User: A tyrosine sits in a loop on one face of my target, among helices rich in charged side chains. The target is a Sel1 repeat family protein from an unclassified Acinetobacter, possibly just one domain of it.

The target sequence is: MNFRLYFLPLVIVFFLSSCSSSSSEPLILSEQQEKNILNEYKGLLEKKKYEKAYKKLLTLENVNNISSYAKNELGNFYENGIYVDKNLDSALKYYAEAGNENYIPAIYNVGRVRLEQGYYTEAASIFKEIENRFLS

The starting nanobody is: QVQLQESGGGLVQAGGSLRLSCAVSGIRFFLGIFYWYRQAPGKQRELVAIIDVANGTKYADSAKGRFTISRDNTKNTVYLQMDNLKPEDTAVYYCNALYQSENYWGQGTQVTVSS

Predicted starting complex, target first:
Amino acid sequence: MNFRLYFLPLVIVFFLSSCSSSSSEPLILSEQQEKNILNEYKGLLEKKKYEKAYKKLLTLENVNNISSYAKNELGNFYENGIYVDKNLDSALKYYAEAGNENYIPAIYNVGRVRLEQGYYTEAASIFKEIENRFLS
Amino acid sequence: QVQLQESGGGLVQAGGSLRLSCAVSGIRFFLGIFYWYRQAPGKQRELVAIIDVANGTKYADSAKGRFTISRDNTKNTVYLQMDNLKPEDTAVYYCNALYQSENYWGQGTQVTVSS
């Protein structure tokens, strides 16, 4: 059980907005730095270096313009059990964090996981919201 | 505009039960984290229960074993089932949502437990 990921962010975020013991300030990177970091991560995936890829994603959660992408990728690791044990609850939490940053692929992924869990009406509602946003 | 509207409060005898509802609009409900708080006259507002996006729950010690938070993502509603109510549970109960790093509050519903 990955005690650190599952327990600490949930407790700190939900109970104490002003008393969070520590949170890193978001890093702001140049556009070229972002591309380099993302290319490095994608290279790790292509070489199936999943432990390194996972640990890289953890460092990117607090990087401003990459945060949502990294969280969505972490959701995928938990959904599919890549390097970590498969855990749909952890996947949903990561996807929801990215979705709350308006990262549309993560919102789609919440709907897809709900569909897989058999919550068909809920999933359909999520997909309809995404579709209406693109059609308007 | 985000709106939270509580209902289901009222007067109940000690040992009784009530179910509070919180209807939520103006946010993507399925992404929200929801809380119940309560505030008795002359006291500080205190957390009662939390429910996250994966239906994970957490309770204050005073609520454990008696209260149950739940959510229905198809009805955009959060619930608080309160069983075995005690006079010390008398308070205004508030629904709260954390959404996109902002907190949103309902107006509250009065729960009064008579001995």

How should I read the results?

Reply: All structures and outcomes here come from computation, not experiment. Numbering runs sequentially along each chain, not by an antibody scheme. Substitutions are always in the binder, and each mutant is compared with the working design, the best so far.

User: Is F30W+A54H+Q100H harmful or helpful to the complex?

Reply: Harmful, by prediction. It puts a new ring in each CDR, but neither the start nor this mutant docks reliably, so contacts can't explain the drop.

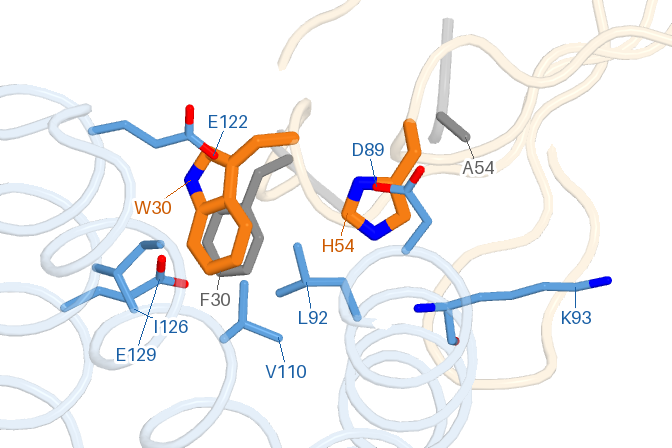
F30W and A54H near target K93, I126 and E129, with old side chains gray, new ones orange and target residues blue. The close-ups each come from a single predicted structure, whose polar contacts are dashed; the text goes by what most predictions agree on, which may be fewer bonds.

User: Would F30G+Y35W+Y99M tighten or loosen the grip?

Reply: Loosen it, in the model. CDR1 loses one ring and enlarges another, while CDR3 trades a ring for a flexible chain. The placement stays uncertain, and so does the cause.

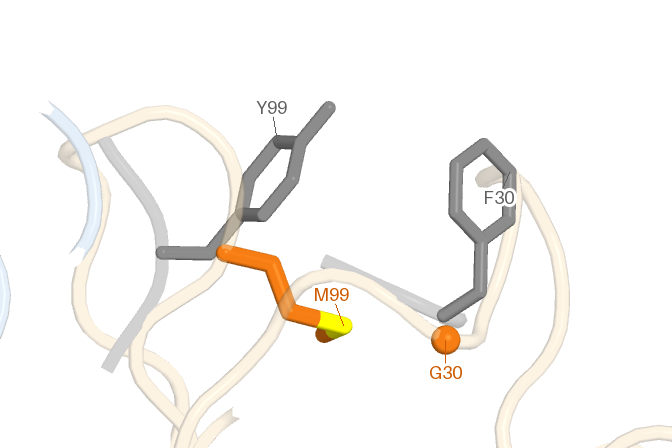
F30G and Y99M, with the old binder overlaid on the new pose and no target residue near enough to draw.

User: Judge R28K+I33Y+Y35W: does binding drop?

Reply: Yes, it is predicted to drop. CDR1 keeps its positive charge and gains aromatic bulk, still without a dependable pose. The start remains the working design.

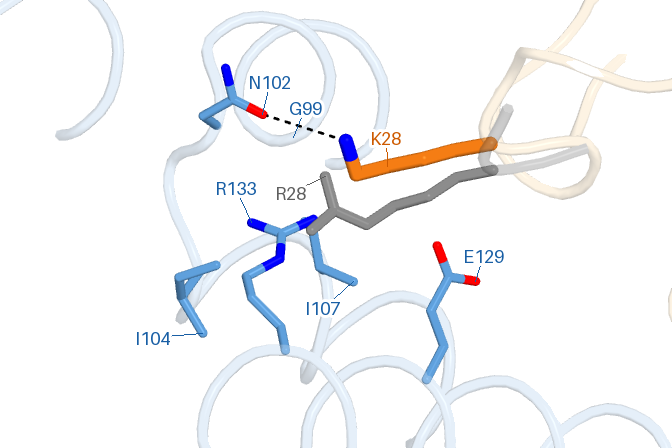
R28K near target N102, I107, E129 and R133.

User: Should I expect F30Y+Y99S to leave binding intact, or change it?

Reply: Expect a change for the better. A credible pose appears. In CDR1, Y30 rests against target I107 and I126 and hydrogen-bonds to E129, while S99 in CDR3 hydrogen-bonds to target N100. Tyrosine plausibly suits a greasy patch with an acidic rim, though the two substitutions share the credit. This becomes the working design.

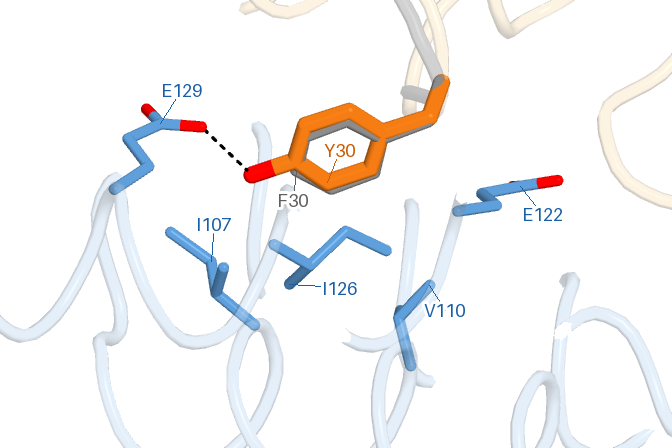
F30Y near target I107, I126 and E129.

User: Is binding lost with R28F+D52E+A54S?

Reply: Yes, predicted binding declines, and the pose becomes uncertain. R28 in CDR1 had a salt bridge to target E129 and a hydrogen bond to N102, and phenylalanine can make neither. In CDR2, D52 paired with target K93 and A54 touched D89. Any of the three changes could be responsible.

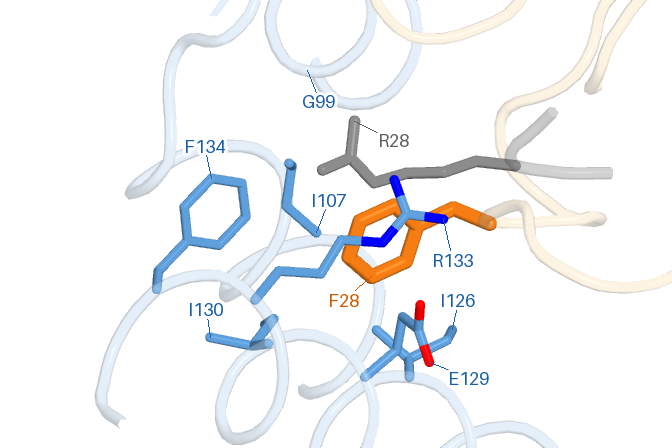
R28F near target I107, E129 and R133.

User: Does F34M+A54T+Q100N reduce affinity?

Reply: No, it raises the predicted affinity, and all three carry forward. The pose shifts, and T54 touches target K93 as well as D89, perhaps because threonine fills more space than alanine. Binder N100 lies against target N100, as the glutamine did, and position 34 in CDR1 makes no lasting contact either way.

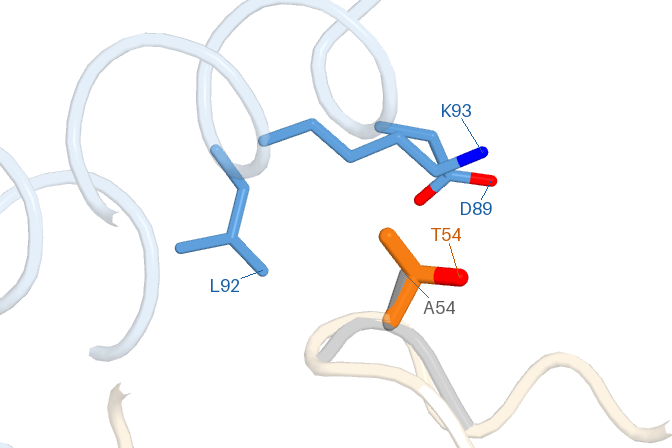
A54T near target D89, L92 and K93, with the old binder overlaid on the new pose.

User: Is Y30F+S99Y+N100Q harmful or helpful?

Reply: Harmful, as modelled, with a shifted pose. F30 keeps the tyrosine's contacts with target I107, V110 and I126 but cannot hydrogen-bond to E129. Y99 leans on target N100 without serine's hydrogen bond, although Q100 gains one to that residue's backbone. These reversions suggest that the hydroxyls of Y30 and S99 are useful, without isolating either.

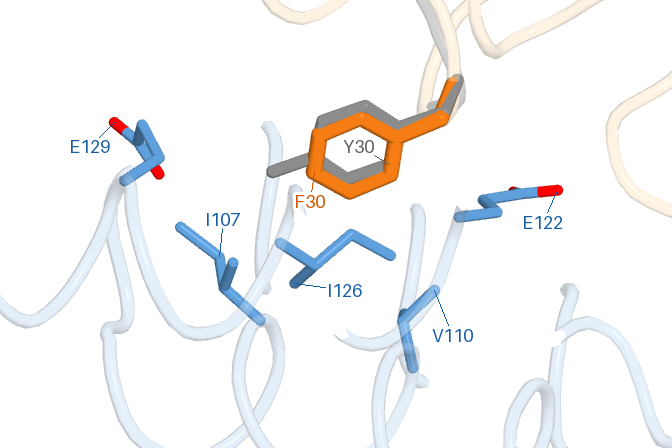
Y30F near target I107, V110, I126 and E129.

User: Would L31R+Y59F+N100E tighten or loosen the grip?

Reply: Loosen it greatly, the prediction says, leaving no reliable pose. L31 in CDR1 nestled against target A96, G99, N100 and V110, a largely nonpolar spot that probably suits arginine poorly. But binder position 100 also gains a charge, and position 59, which had no stable contact, loses a hydroxyl.

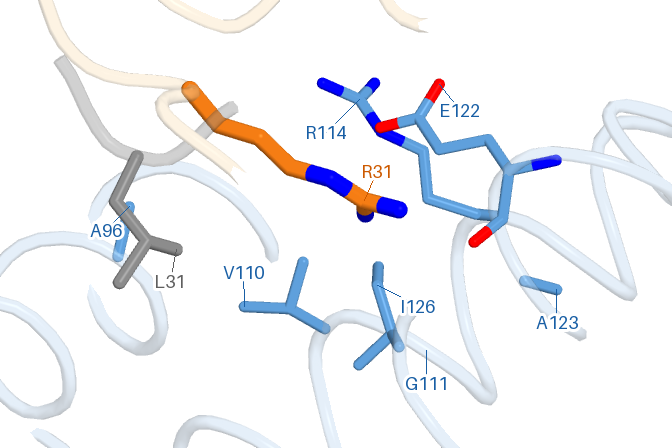
L31R near target A96, V110 and R114, with the mutant overlaid on the earlier pose.

User: Judge L31F alone: does binding drop?

Reply: Yes, predicted binding falls steeply, and the binder no longer docks convincingly. Leucine fitted that same spot while its backbone hydrogen-bonded to target N100. Phenylalanine is hydrophobic too, so the likely problem is shape: a broad, rigid ring where a smaller, branched chain fitted.

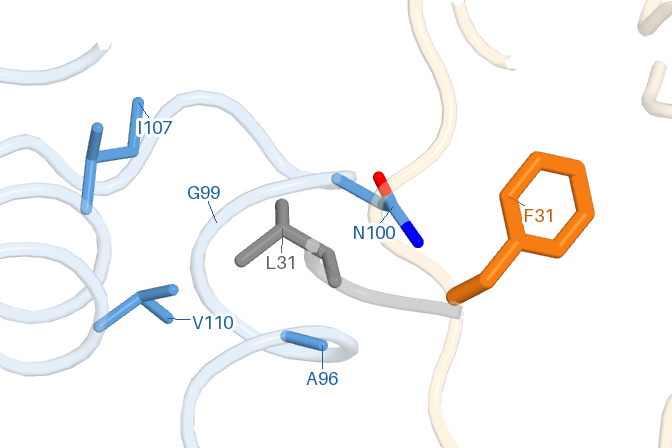
L31F near target A96, G99, N100 and V110.

User: Should I expect Y30G+T54R+N100S to leave binding intact, or change it?

Reply: Expect a large change for the worse, with no trustworthy pose. Glycine removes both the ring and the hydroxyl that Y30 offered the target. R54 brings a positive charge to a position that touched target K93, and S100 has less reach toward target N100. Their effects can't be separated.

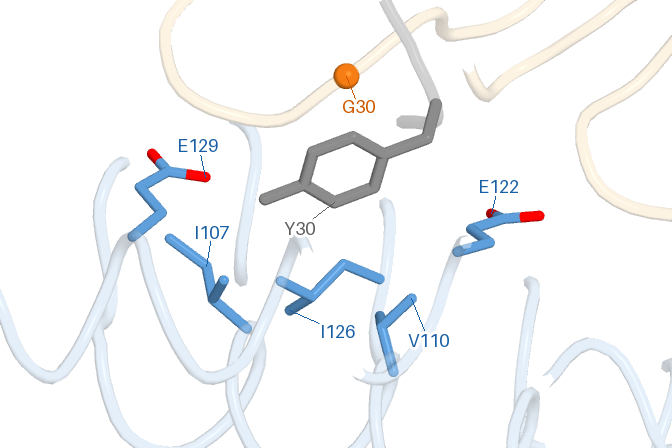
Y30G near target I107, I126 and E129, with the mutant overlaid on the earlier pose.

User: Is binding lost with Y30R+L31T+T54Y?

Reply: Yes, computed binding declines sharply, and the docking is uncertain. Two neighbors that covered the target's nonpolar patch around V110 become charged or smaller and polar, which probably covers it less well. Y54 may also be too bulky beside target D89 and K93.

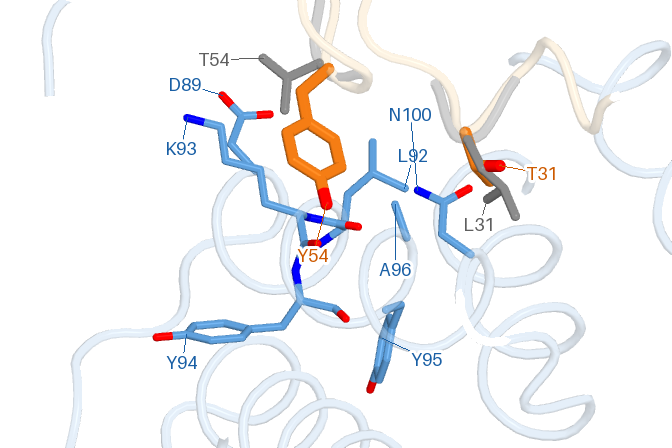
L31T and T54Y near target D89, K93, A96 and N100, with the mutant overlaid on the earlier pose.

User: Does F29P+G32A+G56S reduce affinity?

Reply: No, predicted affinity rises, and this becomes the working design. None of these positions holds steady contact before or after, but the pose shifts. N55 in CDR2 now lies against target Y119, the loop tyrosine, and hydrogen-bonds to E122. Framework T74 leaves target T121 and E122, and framework R71 comes near the like charge of target R114. Adding proline and replacing glycines may restrict the loops to a useful shape.

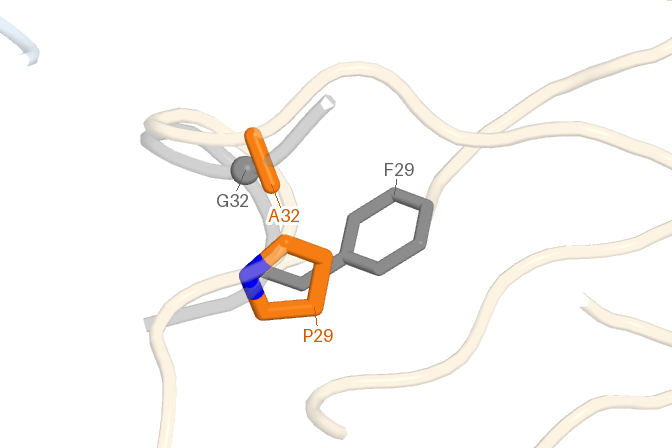
F29P and G32A, with no target residue near enough to draw.

User: Is L98E harmful or helpful?

Reply: Helpful, by prediction, so it is kept. Neither residue at this CDR3 position touches the target consistently, and binder N100 stops packing against target N100. The contacts don't explain the gain.

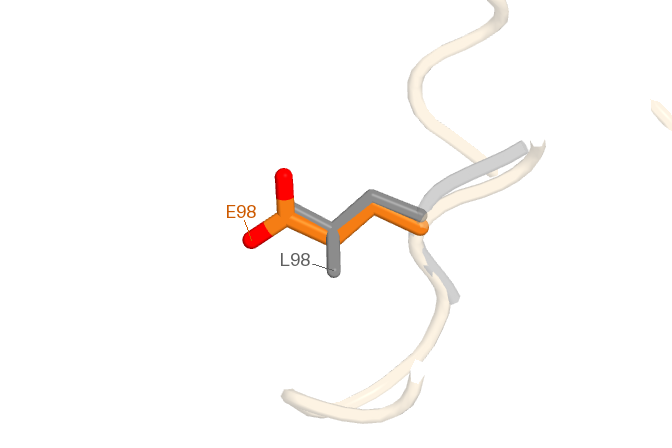
L98E, with no target residue near enough to draw.

User: Would R28S+L31F+T54I tighten or loosen the grip?

Reply: Loosen it severely in the model, with no dependable pose. L31F was already damaging alone in an earlier design. In addition, serine cannot replace R28's salt bridge to target E129, and isoleucine removes the hydroxyl of T54, which now sits against target D89 and L92.

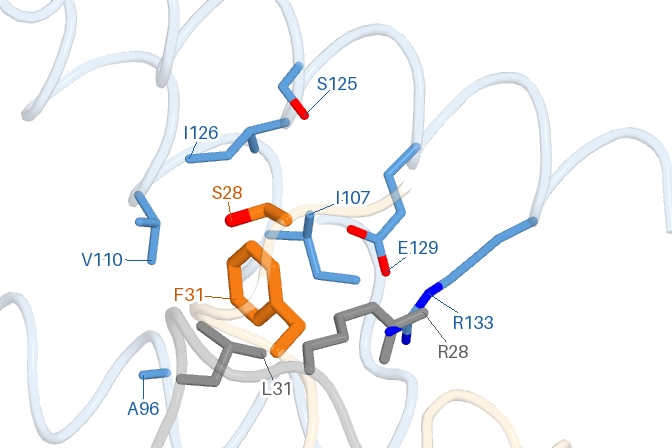
L31F and R28S near target A96, I107, V110 and E129.

User: Judge R28A+L31E+S99T: does binding drop?

Reply: Yes, a large drop is predicted, and the pose is no longer reliable. Alanine gives up R28's bonds to target E129 and N102. Glutamate brings charge to where leucine met target A96, I107 and V110, probably a costly place to bury it. T99 keeps a hydroxyl, but its own effect is unknown.

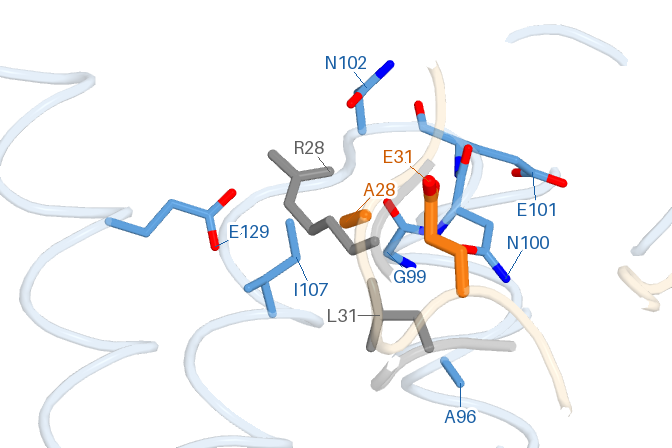
L31E and R28A near target A96, N102, I107 and E129, with the mutant overlaid on the earlier pose.

User: Should I expect N55E to leave binding intact, or change it?

Reply: Expect it to become much worse. N55 hydrogen-bonded to both target R114 and E122 and rested on Y119. E55 gains a salt bridge to R114 but sits near the negative E122, and binder R71 loses its own salt bridge to E122. A neutral amide can donate and accept hydrogen bonds, so it apparently serves this oppositely charged pair better than an acid does.

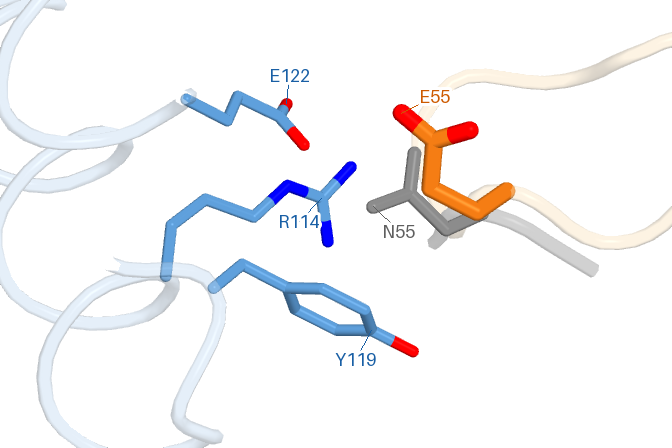
N55E near target R114, Y119 and E122.

User: Which design is best overall?

Reply: The working design after L98E, which differs from the start by F29P+F30Y+G32A+F34M+A54T+G56S+L98E+Y99S+Q100N. It is predicted to bind far better than the start, with a confidently modelled interface.

Its sequence is: QVQLQESGGGLVQAGGSLRLSCAVSGIRPYLAIMYWYRQAPGKQRELVAIIDVTNSTKYADSAKGRFTISRDNTKNTVYLQMDNLKPEDTAVYYCNAESNSENYWGQGTQVTVSS

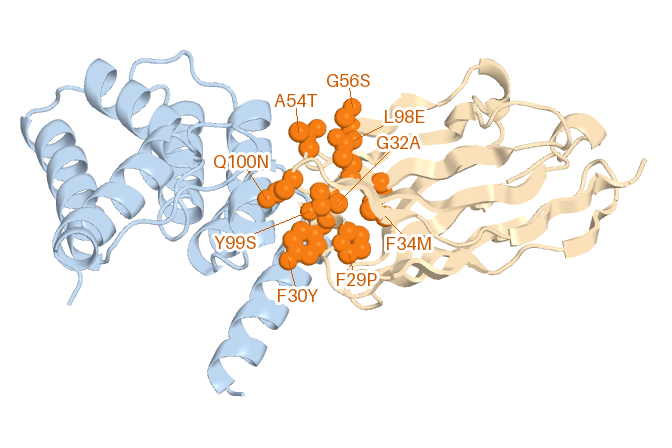
The final complex, with the target pale blue, the binder pale orange and side chains that differ from the start as orange spheres.

User: What does this target want from a binder?

Reply: In CDR1, the predictions favor leucine at 31 against target A96, G99, I107 and V110, tyrosine at 30 covering I107, V110 and I126 while bonding to E129, and arginine at 28 reaching E129 and N102.

In CDR2, they favor a neutral amide at 55 between target R114 and E122, with framework R71 and N73 also engaging E122. Compact V53 and T54 cover target D89, L92, K93 and A96. In CDR3, small polar S99 and N100 bond to target N100, the latter also to the backbone of E97. Behind the interface, P29, A32 and S56 are favored as a group, along with E98.

The clearest things to avoid are phenylalanine at 31 and glutamate at 55, each tested alone. Charge at 31, or giving up R28 or Y30, also looks unfavorable, though that evidence comes only from combined substitutions.